Biochemist: The binder covers two loops and a nearby helical stretch of a DUF6593 domain-containing protein from Jaapia argillacea.

The target is: MPKLFVFSNASVLRTTLLDEQDHPIYKIHTPKKLLHSTTTITRYSRPSSQEAESERDEEEMARIHWRYIQHSRLVLEGKIFTMSNMLERTGFCGRDRKFTAPDGLEYKWVMRRHSMKLVLNDTSDTVVVKFHEGSPGFFSPKRRSYLEIFPNGQHMIDIIVSTFVYLEWKRRESRR

The starting minibinder is: EEEYPLDELLDALREEEKEAGISEEFMDDLRRYAKRAMGGRDRITRDEFVKILRRFLRKNGISN

Predicted complex (target, then binder):
């Protein structure tokens, strides 16, 4: 069964990812500064079998250090990645980004102007994640954006969310 | 939609990239390039500045 992570608003750098019951899973925060410096992705901790939402702990899952001349970096699971090395350009006109996950398999973000999905980087192109961009409600009903994470991606949600936040911001930046 | 003087954006860039050891010549070139792109305006949005910066970097063979 796919997992749906719903964005609480249209932002990617200042938003909350919610489960299908509207419980927070990740908080994505970027302080307001003249130039973006750091985006922090915080995971809400759950007690093993008990849950009181007022008592949820937060812990930093990832951190993106934005740079404009130097290369941006991702801190994830105690490791530091240079994003340009981690996410290798590939595909038509170099639009796509591939990476090797901790499971040893290679994945590819297929990036287009109005869509984004993660696939296994093999001959099958099996879909792992789809991003469903929402609507502001001007010409159609308002819909929230969400990530659809298929079972074959549910073992690596942290790296999926971290790479998505980085790449989706870059995609939006290029469209502006 | 908020606009800023170019020098504020350049100062912010210098602070965020202070570890890069950016030369004064590079920053001077960037300033001149940005002034031309601004077409006589003295204020610019963050988004427009980033677009100008990206174009300048590509012109100089730099990508991130």
């Amino acid at each position: 069964m796919p997992k749906l992570f719903v964005f609480s608003n249209a932002s990617v750098l200042r938003t909350t990812l919610l489960d299908e019951q509207d419980h927070p899973i990740y908080k994505i925060h970027t302080p307001k500064k003249l130039l973006h410096s750091t985006t922090t992705i915080t995971r809400y901790s759950r007690p093993s079998s008990q849950e009181a939402e007022s008592e949820r702990d937060e812990e930093e899952m990832a951190r993106i250090h934005w740079r404009y001349i130097q290369h941006s970096r991702l801190v994830l699971e105690g490791k530091i990645f240079t994003m340009s090395n981690m996410l290798e350009r590939t595909g038509f006109c170099g639009r796509d980004r591939k990476f090797t996950a901790p499971d040893g398999l290679e994945y590819k973000w297929v990036m287009r102007r109005h869509s984004m999905k993660l696939v296994l980087n093999d001959t099958s192109d099996t879909v792992v994640v789809k991003f469903h961009e929402g609507s502001p409600g001007f010409f159609s009903p308002k819909r929230r954006s969400y990530l659809e994470i298929f079972p074959n991606g549910q073992h690596m949600i942290d790296i999926i969310v971290s790479t998505f936040v980085y790449l989706e911001w870059k995609r939006r930046e290029s469209r502006r | 939609e908020e606009e800023y003087p170019l020098d504020e954006l350049l100062d912010a860039l210098r602070e965020e990239e202070k570890e890069a050891g950016i030369s004064e010549e590079f920053m001077d070139d960037l300033r001149r390039y940005a002034k031309r792109a601004m077409g006589g305006r003295d204020r610019i949005t963050r988004d427009e500045f980033v677009k100008i910066l990206r174009r300048f970097l590509r012109k100089n063979g730099i990508s991130n």

What does that surface offer?

Structural biologist: One target loop presents the greasy L34 and L35, the other Y68, I69 and exposed backbone. Charged K170, E173 and R176 lie alongside. The binder meets them mainly through helices 1 and 3. Every structure and binding effect here is computed, not measured.

Biochemist: What does the binder replacement E8→A do?

Structural biologist: Predicted binding is essentially unchanged, so the starting design remains the running best. Either side chain on helix 1 only grazes target L34.

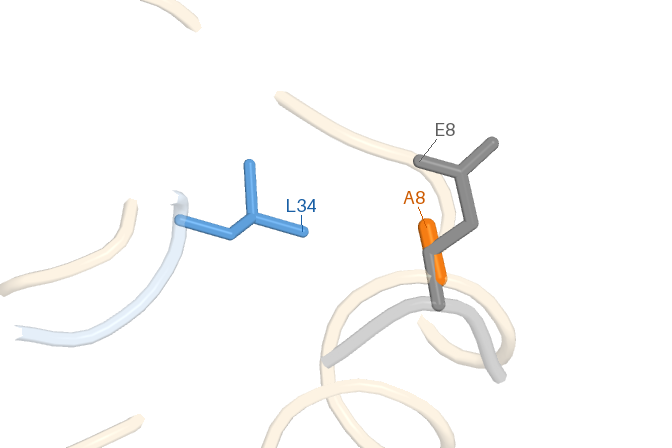
E8→A beside target L34, with the old side chain gray, the new one orange and target residues blue. These views use one predicted model apiece and draw its polar contacts as dashes; the description keeps to bonds found in a majority of the models.

Biochemist: And L9→V?

Structural biologist: That is a better predicted binder and becomes the running best. Valine still rests against target L34, while binder F49 loses target L35 and binder R46 loses a hydrogen bond. The contacts don't explain the gain.

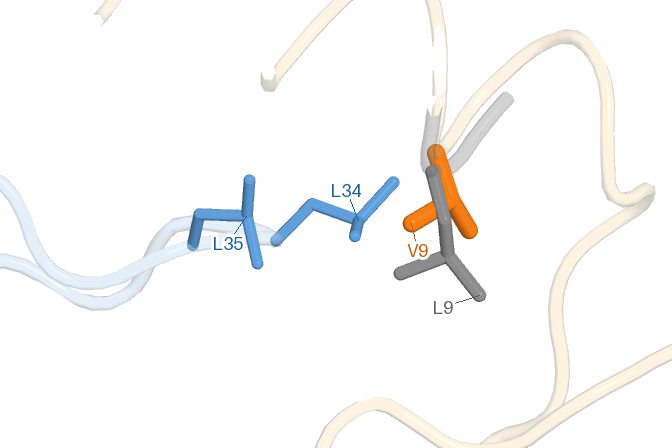
L9→V with target L34 and L35.

Biochemist: What about Y4→F/R54→L/L57→F?

Structural biologist: It is a much poorer predicted binder. Loop residue 4 keeps target L34, and F57 on helix 3 adds target Y68 to I69. But the binder's salt bridges from R54 to target E173 and from E16 to target K33 disappear. No single replacement can be blamed.

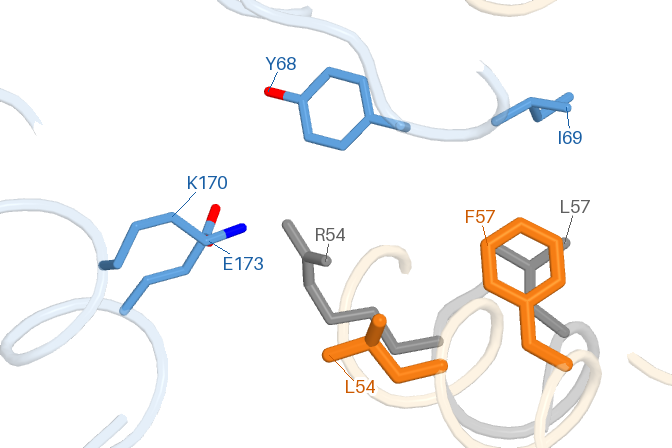
L57→F and R54→L with target Y68, I69, K170 and E173.

Biochemist: How does P5→S/D11→K/A20→E fare?

Structural biologist: Again, a far poorer predicted binder. Binder positions 5 and 11 make no lasting target contact. A20 sits against target Q70, which glutamate hardly reaches. That lost fit may matter, though a new salt bridge forms elsewhere.

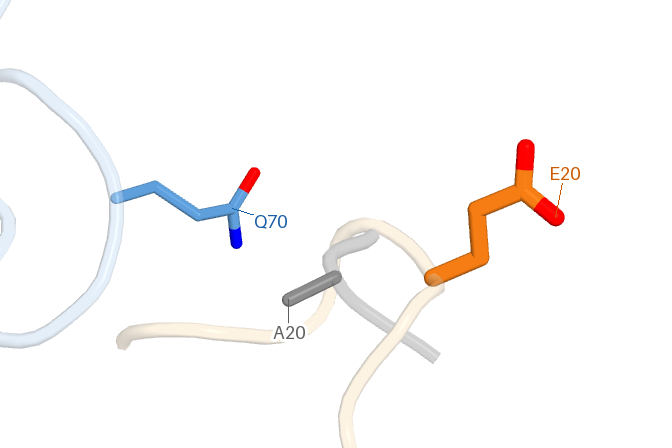
A20→E beside target Q70.

Biochemist: And E16→Q/E19→D/R32→Q?

Structural biologist: This step gives a better predicted binder, the new running best. On helix 1, Q16 trades glutamate's salt bridge to target K33 for hydrogen bonds to the backbone of target H36 and W66. An amide can donate to backbone carbonyls, which a carboxylate cannot. D19 gains a hydrogen bond to target Q70, and position 32 stays off the interface. The credit cannot be divided.

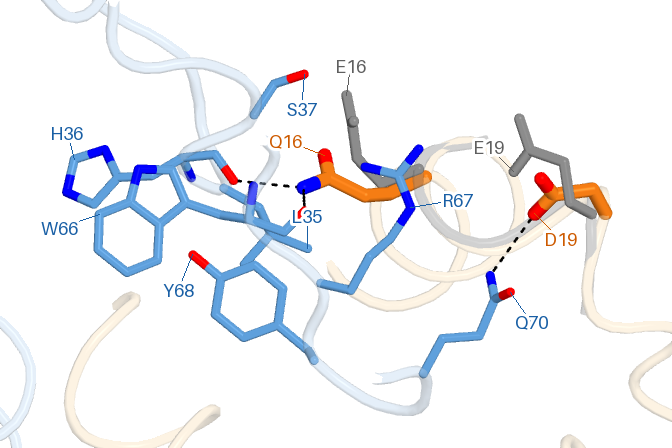
E16→Q and E19→D with target H36, S37, W66, R67 and Q70.

Biochemist: What comes of A12→E/I22→F/K51→F?

Structural biologist: A poorer predicted binder. E12 gains a salt bridge to target K33 and F22 keeps target I69, but F51 gives up lysine's hydrogen bond to the backbone of target R176. Binder Q16 also loses its bond to W66. The losses may outweigh the new charge pair.

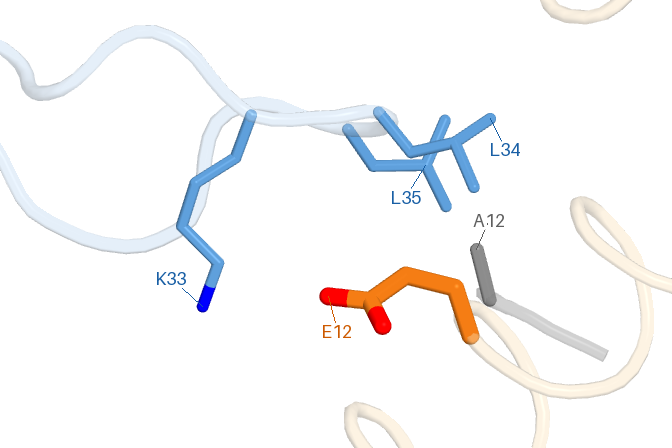
A12→E with target K33, L34 and L35.

Biochemist: And L13→Y alone?

Structural biologist: The result is a far poorer predicted binder, with no reliable placement on the target. Leucine on helix 1 nestles against target L35 and I69, spanning both loops. Tyrosine is probably too bulky or polar there.

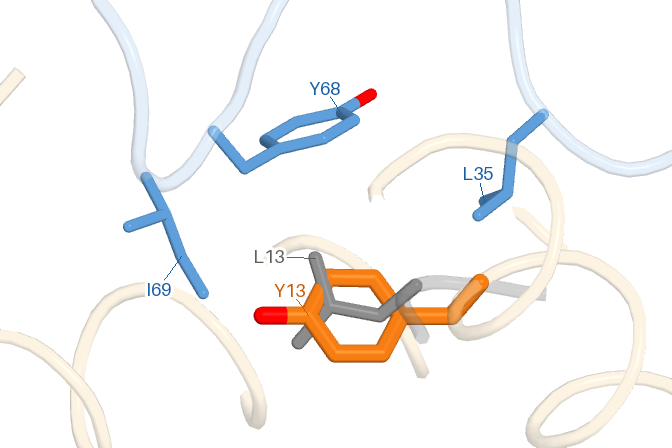
L13→Y with target L35, Y68 and I69.

Biochemist: What does R46→K do?

Structural biologist: It makes a poorer predicted binder. From helix 3, arginine hydrogen-bonds to the backbone of target K33 and L34, whereas lysine merely leans on L34. The charge is the same, so arginine's branched set of donors seems to matter.

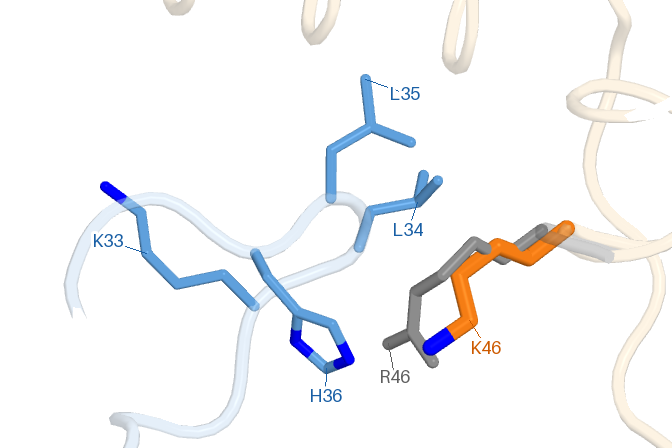
R46→K with target K33, L34, L35 and H36.

Biochemist: Next, E17→W/L53→I/R54→E?

Structural biologist: This is a much poorer predicted binder, and its position is uncertain. In the running best, E17 on helix 1 hydrogen-bonds to the backbone of target Y68, I69 and Q70, L53 touches Y68, and R54 pairs with E173. Tryptophan cannot reproduce glutamate's bonds, though all three replacements are suspects.

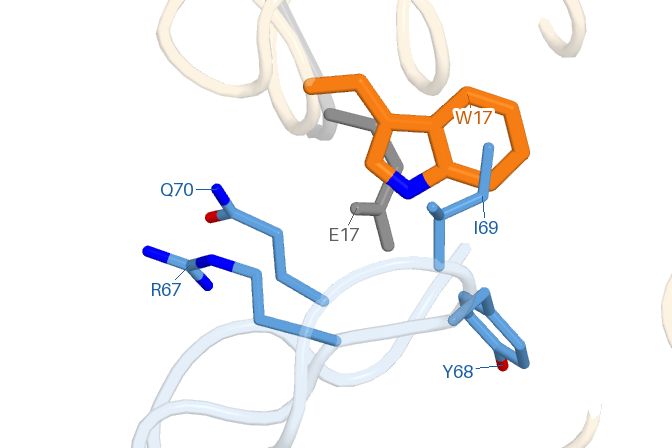
E17→W with target R67, Y68, I69 and Q70.

Biochemist: And R46→E?

Structural biologist: It is a poorer predicted binder too. Glutamate touches target L34 and L35 and bonds to the L35 backbone, but like lysine it loses arginine's backbone bonds to K33 and L34, suggesting those are what count.

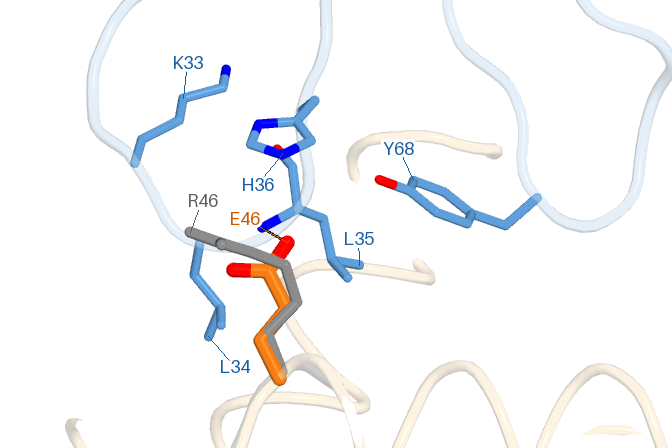
R46→E with target K33, L34, L35, H36 and Y68.

Biochemist: How about E17→P/K51→S/L57→V?

Structural biologist: A far poorer predicted binder results. Proline loses all of E17's hydrogen bonds and may distort helix 1. S51 lets go of target R176, while V57 keeps target I69. Binder Q16 and D19 lose hydrogen bonds as well.

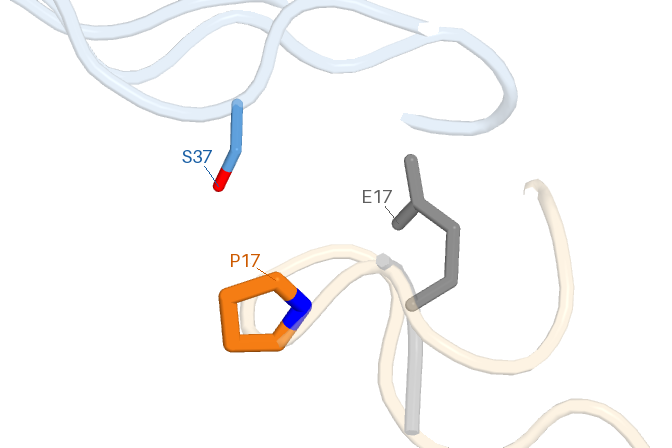
E17→P near target S37, with the old binder laid onto the new pose.

Biochemist: What happens with Q16→H?

Structural biologist: It is a poorer predicted binder. Histidine keeps the bonds to the backbone of target H36 and W66 and touches more neighbors, but the binder's backbone bond to target R67 goes. Perhaps the rigid ring seats the helix less well.

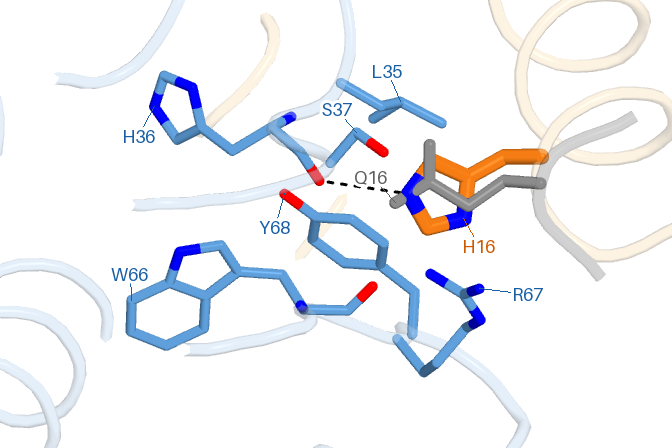
Q16→H with target L35, H36, S37, W66, R67 and Y68.

Biochemist: And E17→M/D19→S/F26→Y?

Structural biologist: That is a much poorer predicted binder, without a trustworthy binding position. The replacements affect E17's bonds, D19's bond to target Q70 and the contact of F26, on helix 2, with target I69. Methionine has glutamate's reach but lacks its oxygens, one plausible cause.

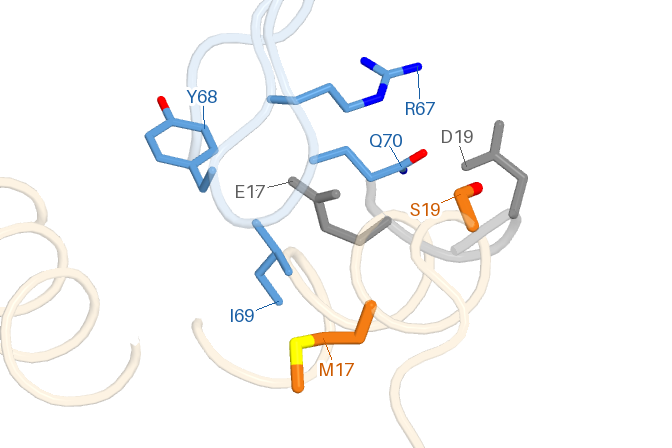
E17→M and D19→S with target R67, Y68, I69 and Q70, the variant laid onto the earlier design's pose.

Biochemist: What of E17→Q/D19→E/K51→N?

Structural biologist: It too is a far poorer predicted binder. Q17 touches target I69 but makes none of glutamate's hydrogen bonds, E19 loses the bond to Q70, and N51 only skims R176. The loop's backbone NH groups probably prefer a charged acceptor, though this step doesn't isolate that.

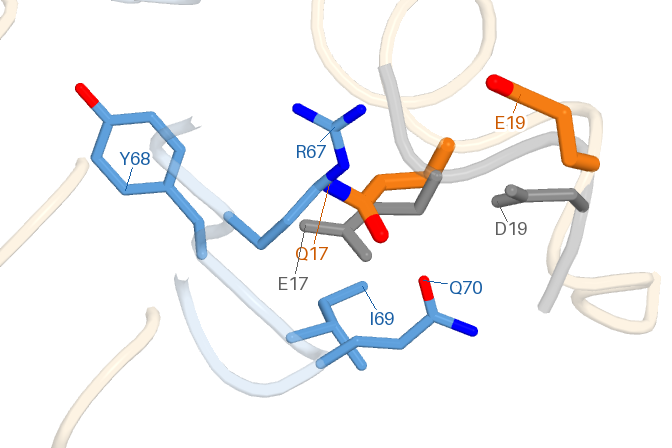
E17→Q and D19→E with target R67, Y68, I69 and Q70.

Biochemist: And R54→D?

Structural biologist: It is neither a better nor a poorer predicted binder, so the running best stays. The salt bridge to target E173 vanishes and aspartate finds no steady partner, so that pair appears dispensable.

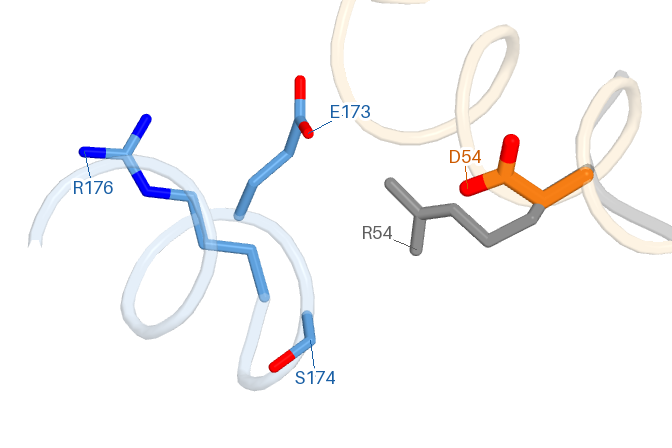
R54→D with target E173, S174 and R176.

Biochemist: What about L53→M/L57→V/I62→V?

Structural biologist: The design is a much poorer predicted binder. M53 keeps target Y68, but the shorter valines at 57 and loop position 62 don't reach I69, and binder N64 loses backbone bonds to both target residues. Thinner cover around I69 may be responsible.

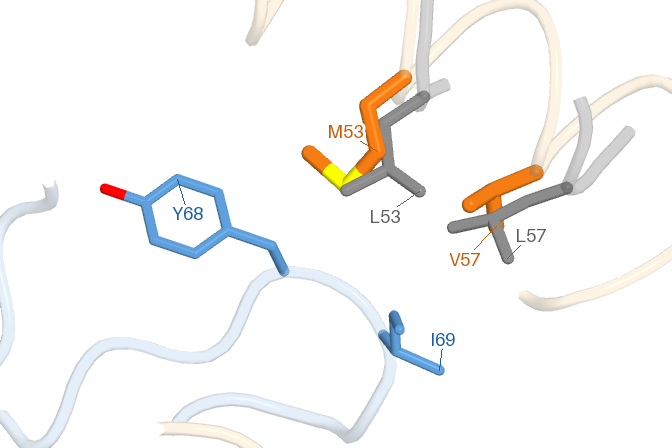
L53→M and L57→V with target Y68 and I69.

Biochemist: And E17→A by itself?

Structural biologist: A far poorer predicted binder. Alanine only brushes target I69 and Q70, and all of glutamate's hydrogen bonds are gone. This isolates position 17, and suggests that losing its carboxylate also hurt the earlier combinations.

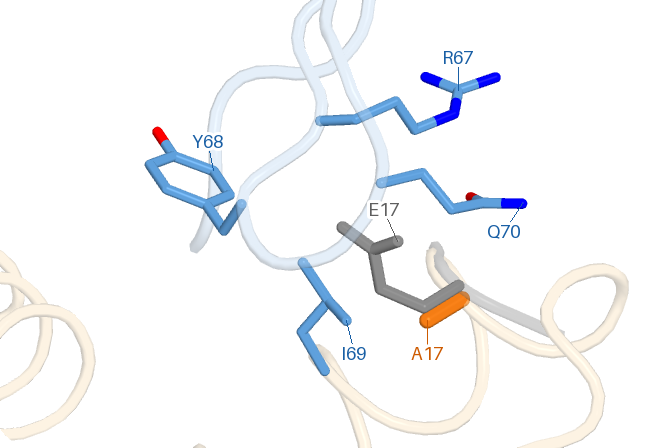
E17→A with target R67, Y68, I69 and Q70.

Biochemist: How does V9→F/D19→E/S63→N do?

Structural biologist: It is a better predicted binder and takes over as the running best. F9 lies against target L34, while binder F49 regains target L35 and binder L13 reaches Y68. E19 gives up the bond to Q70, and N63, in the tail, has no steady contact. Fuller hydrophobic packing may help, but no replacement is isolated, and valine's earlier gain over leucine rules out a simple size trend.

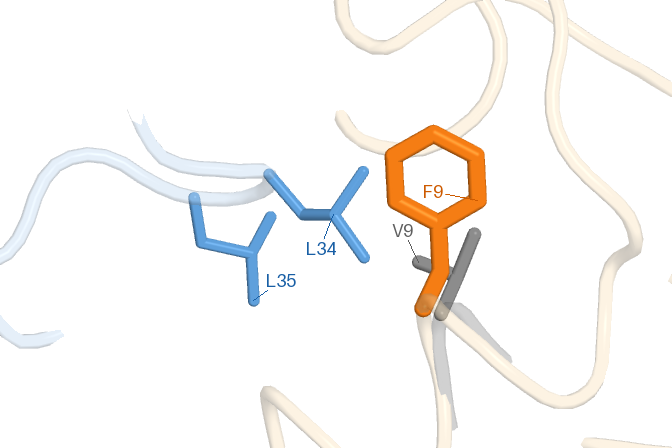
V9→F with target L34 and L35.

Biochemist: Which design is best overall?

Structural biologist: That one, a far better predicted binder than the start, with a confidently modelled interface. It carries L9→F/E16→Q/R32→Q/S63→N, with position 19 back at glutamate.

Its sequence is: EEEYPLDEFLDALREQEKEAGISEEFMDDLRQYAKRAMGGRDRITRDEFVKILRRFLRKNGINN

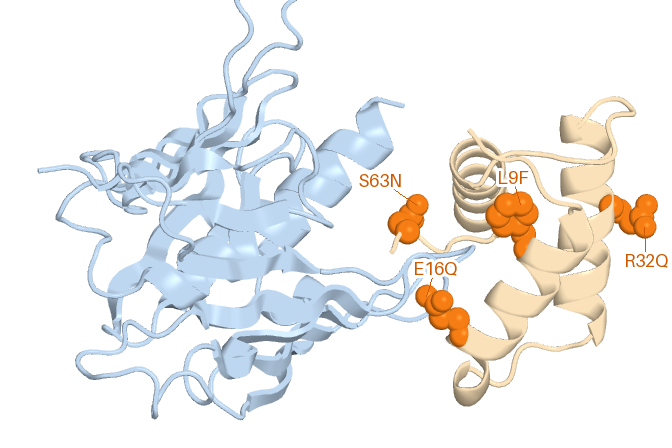
The final complex, with the target pale blue, the binder pale orange and side chains that differ from the start as orange spheres.

Biochemist: So what does this target want from a binder?

Structural biologist: The predictions favor hydrogen bonds to its loop backbones, surrounded by well-fitted hydrophobic side chains. On the binder, that means glutamate at 17 for target Y68 through Q70, arginine at 46 for K33 and L34, and probably glutamine at 16 for H36 and W66. They favor leucine at 13 between the loops, a hydrophobic residue at 9 against L34 and, more tentatively, leucine at 57 against I69. Binder positions 8 and 54 appear tolerant. The predictions disfavor replacing E17, even perhaps with glutamine, putting tyrosine at 13 or histidine at 16, and swapping R46 for lysine or glutamate.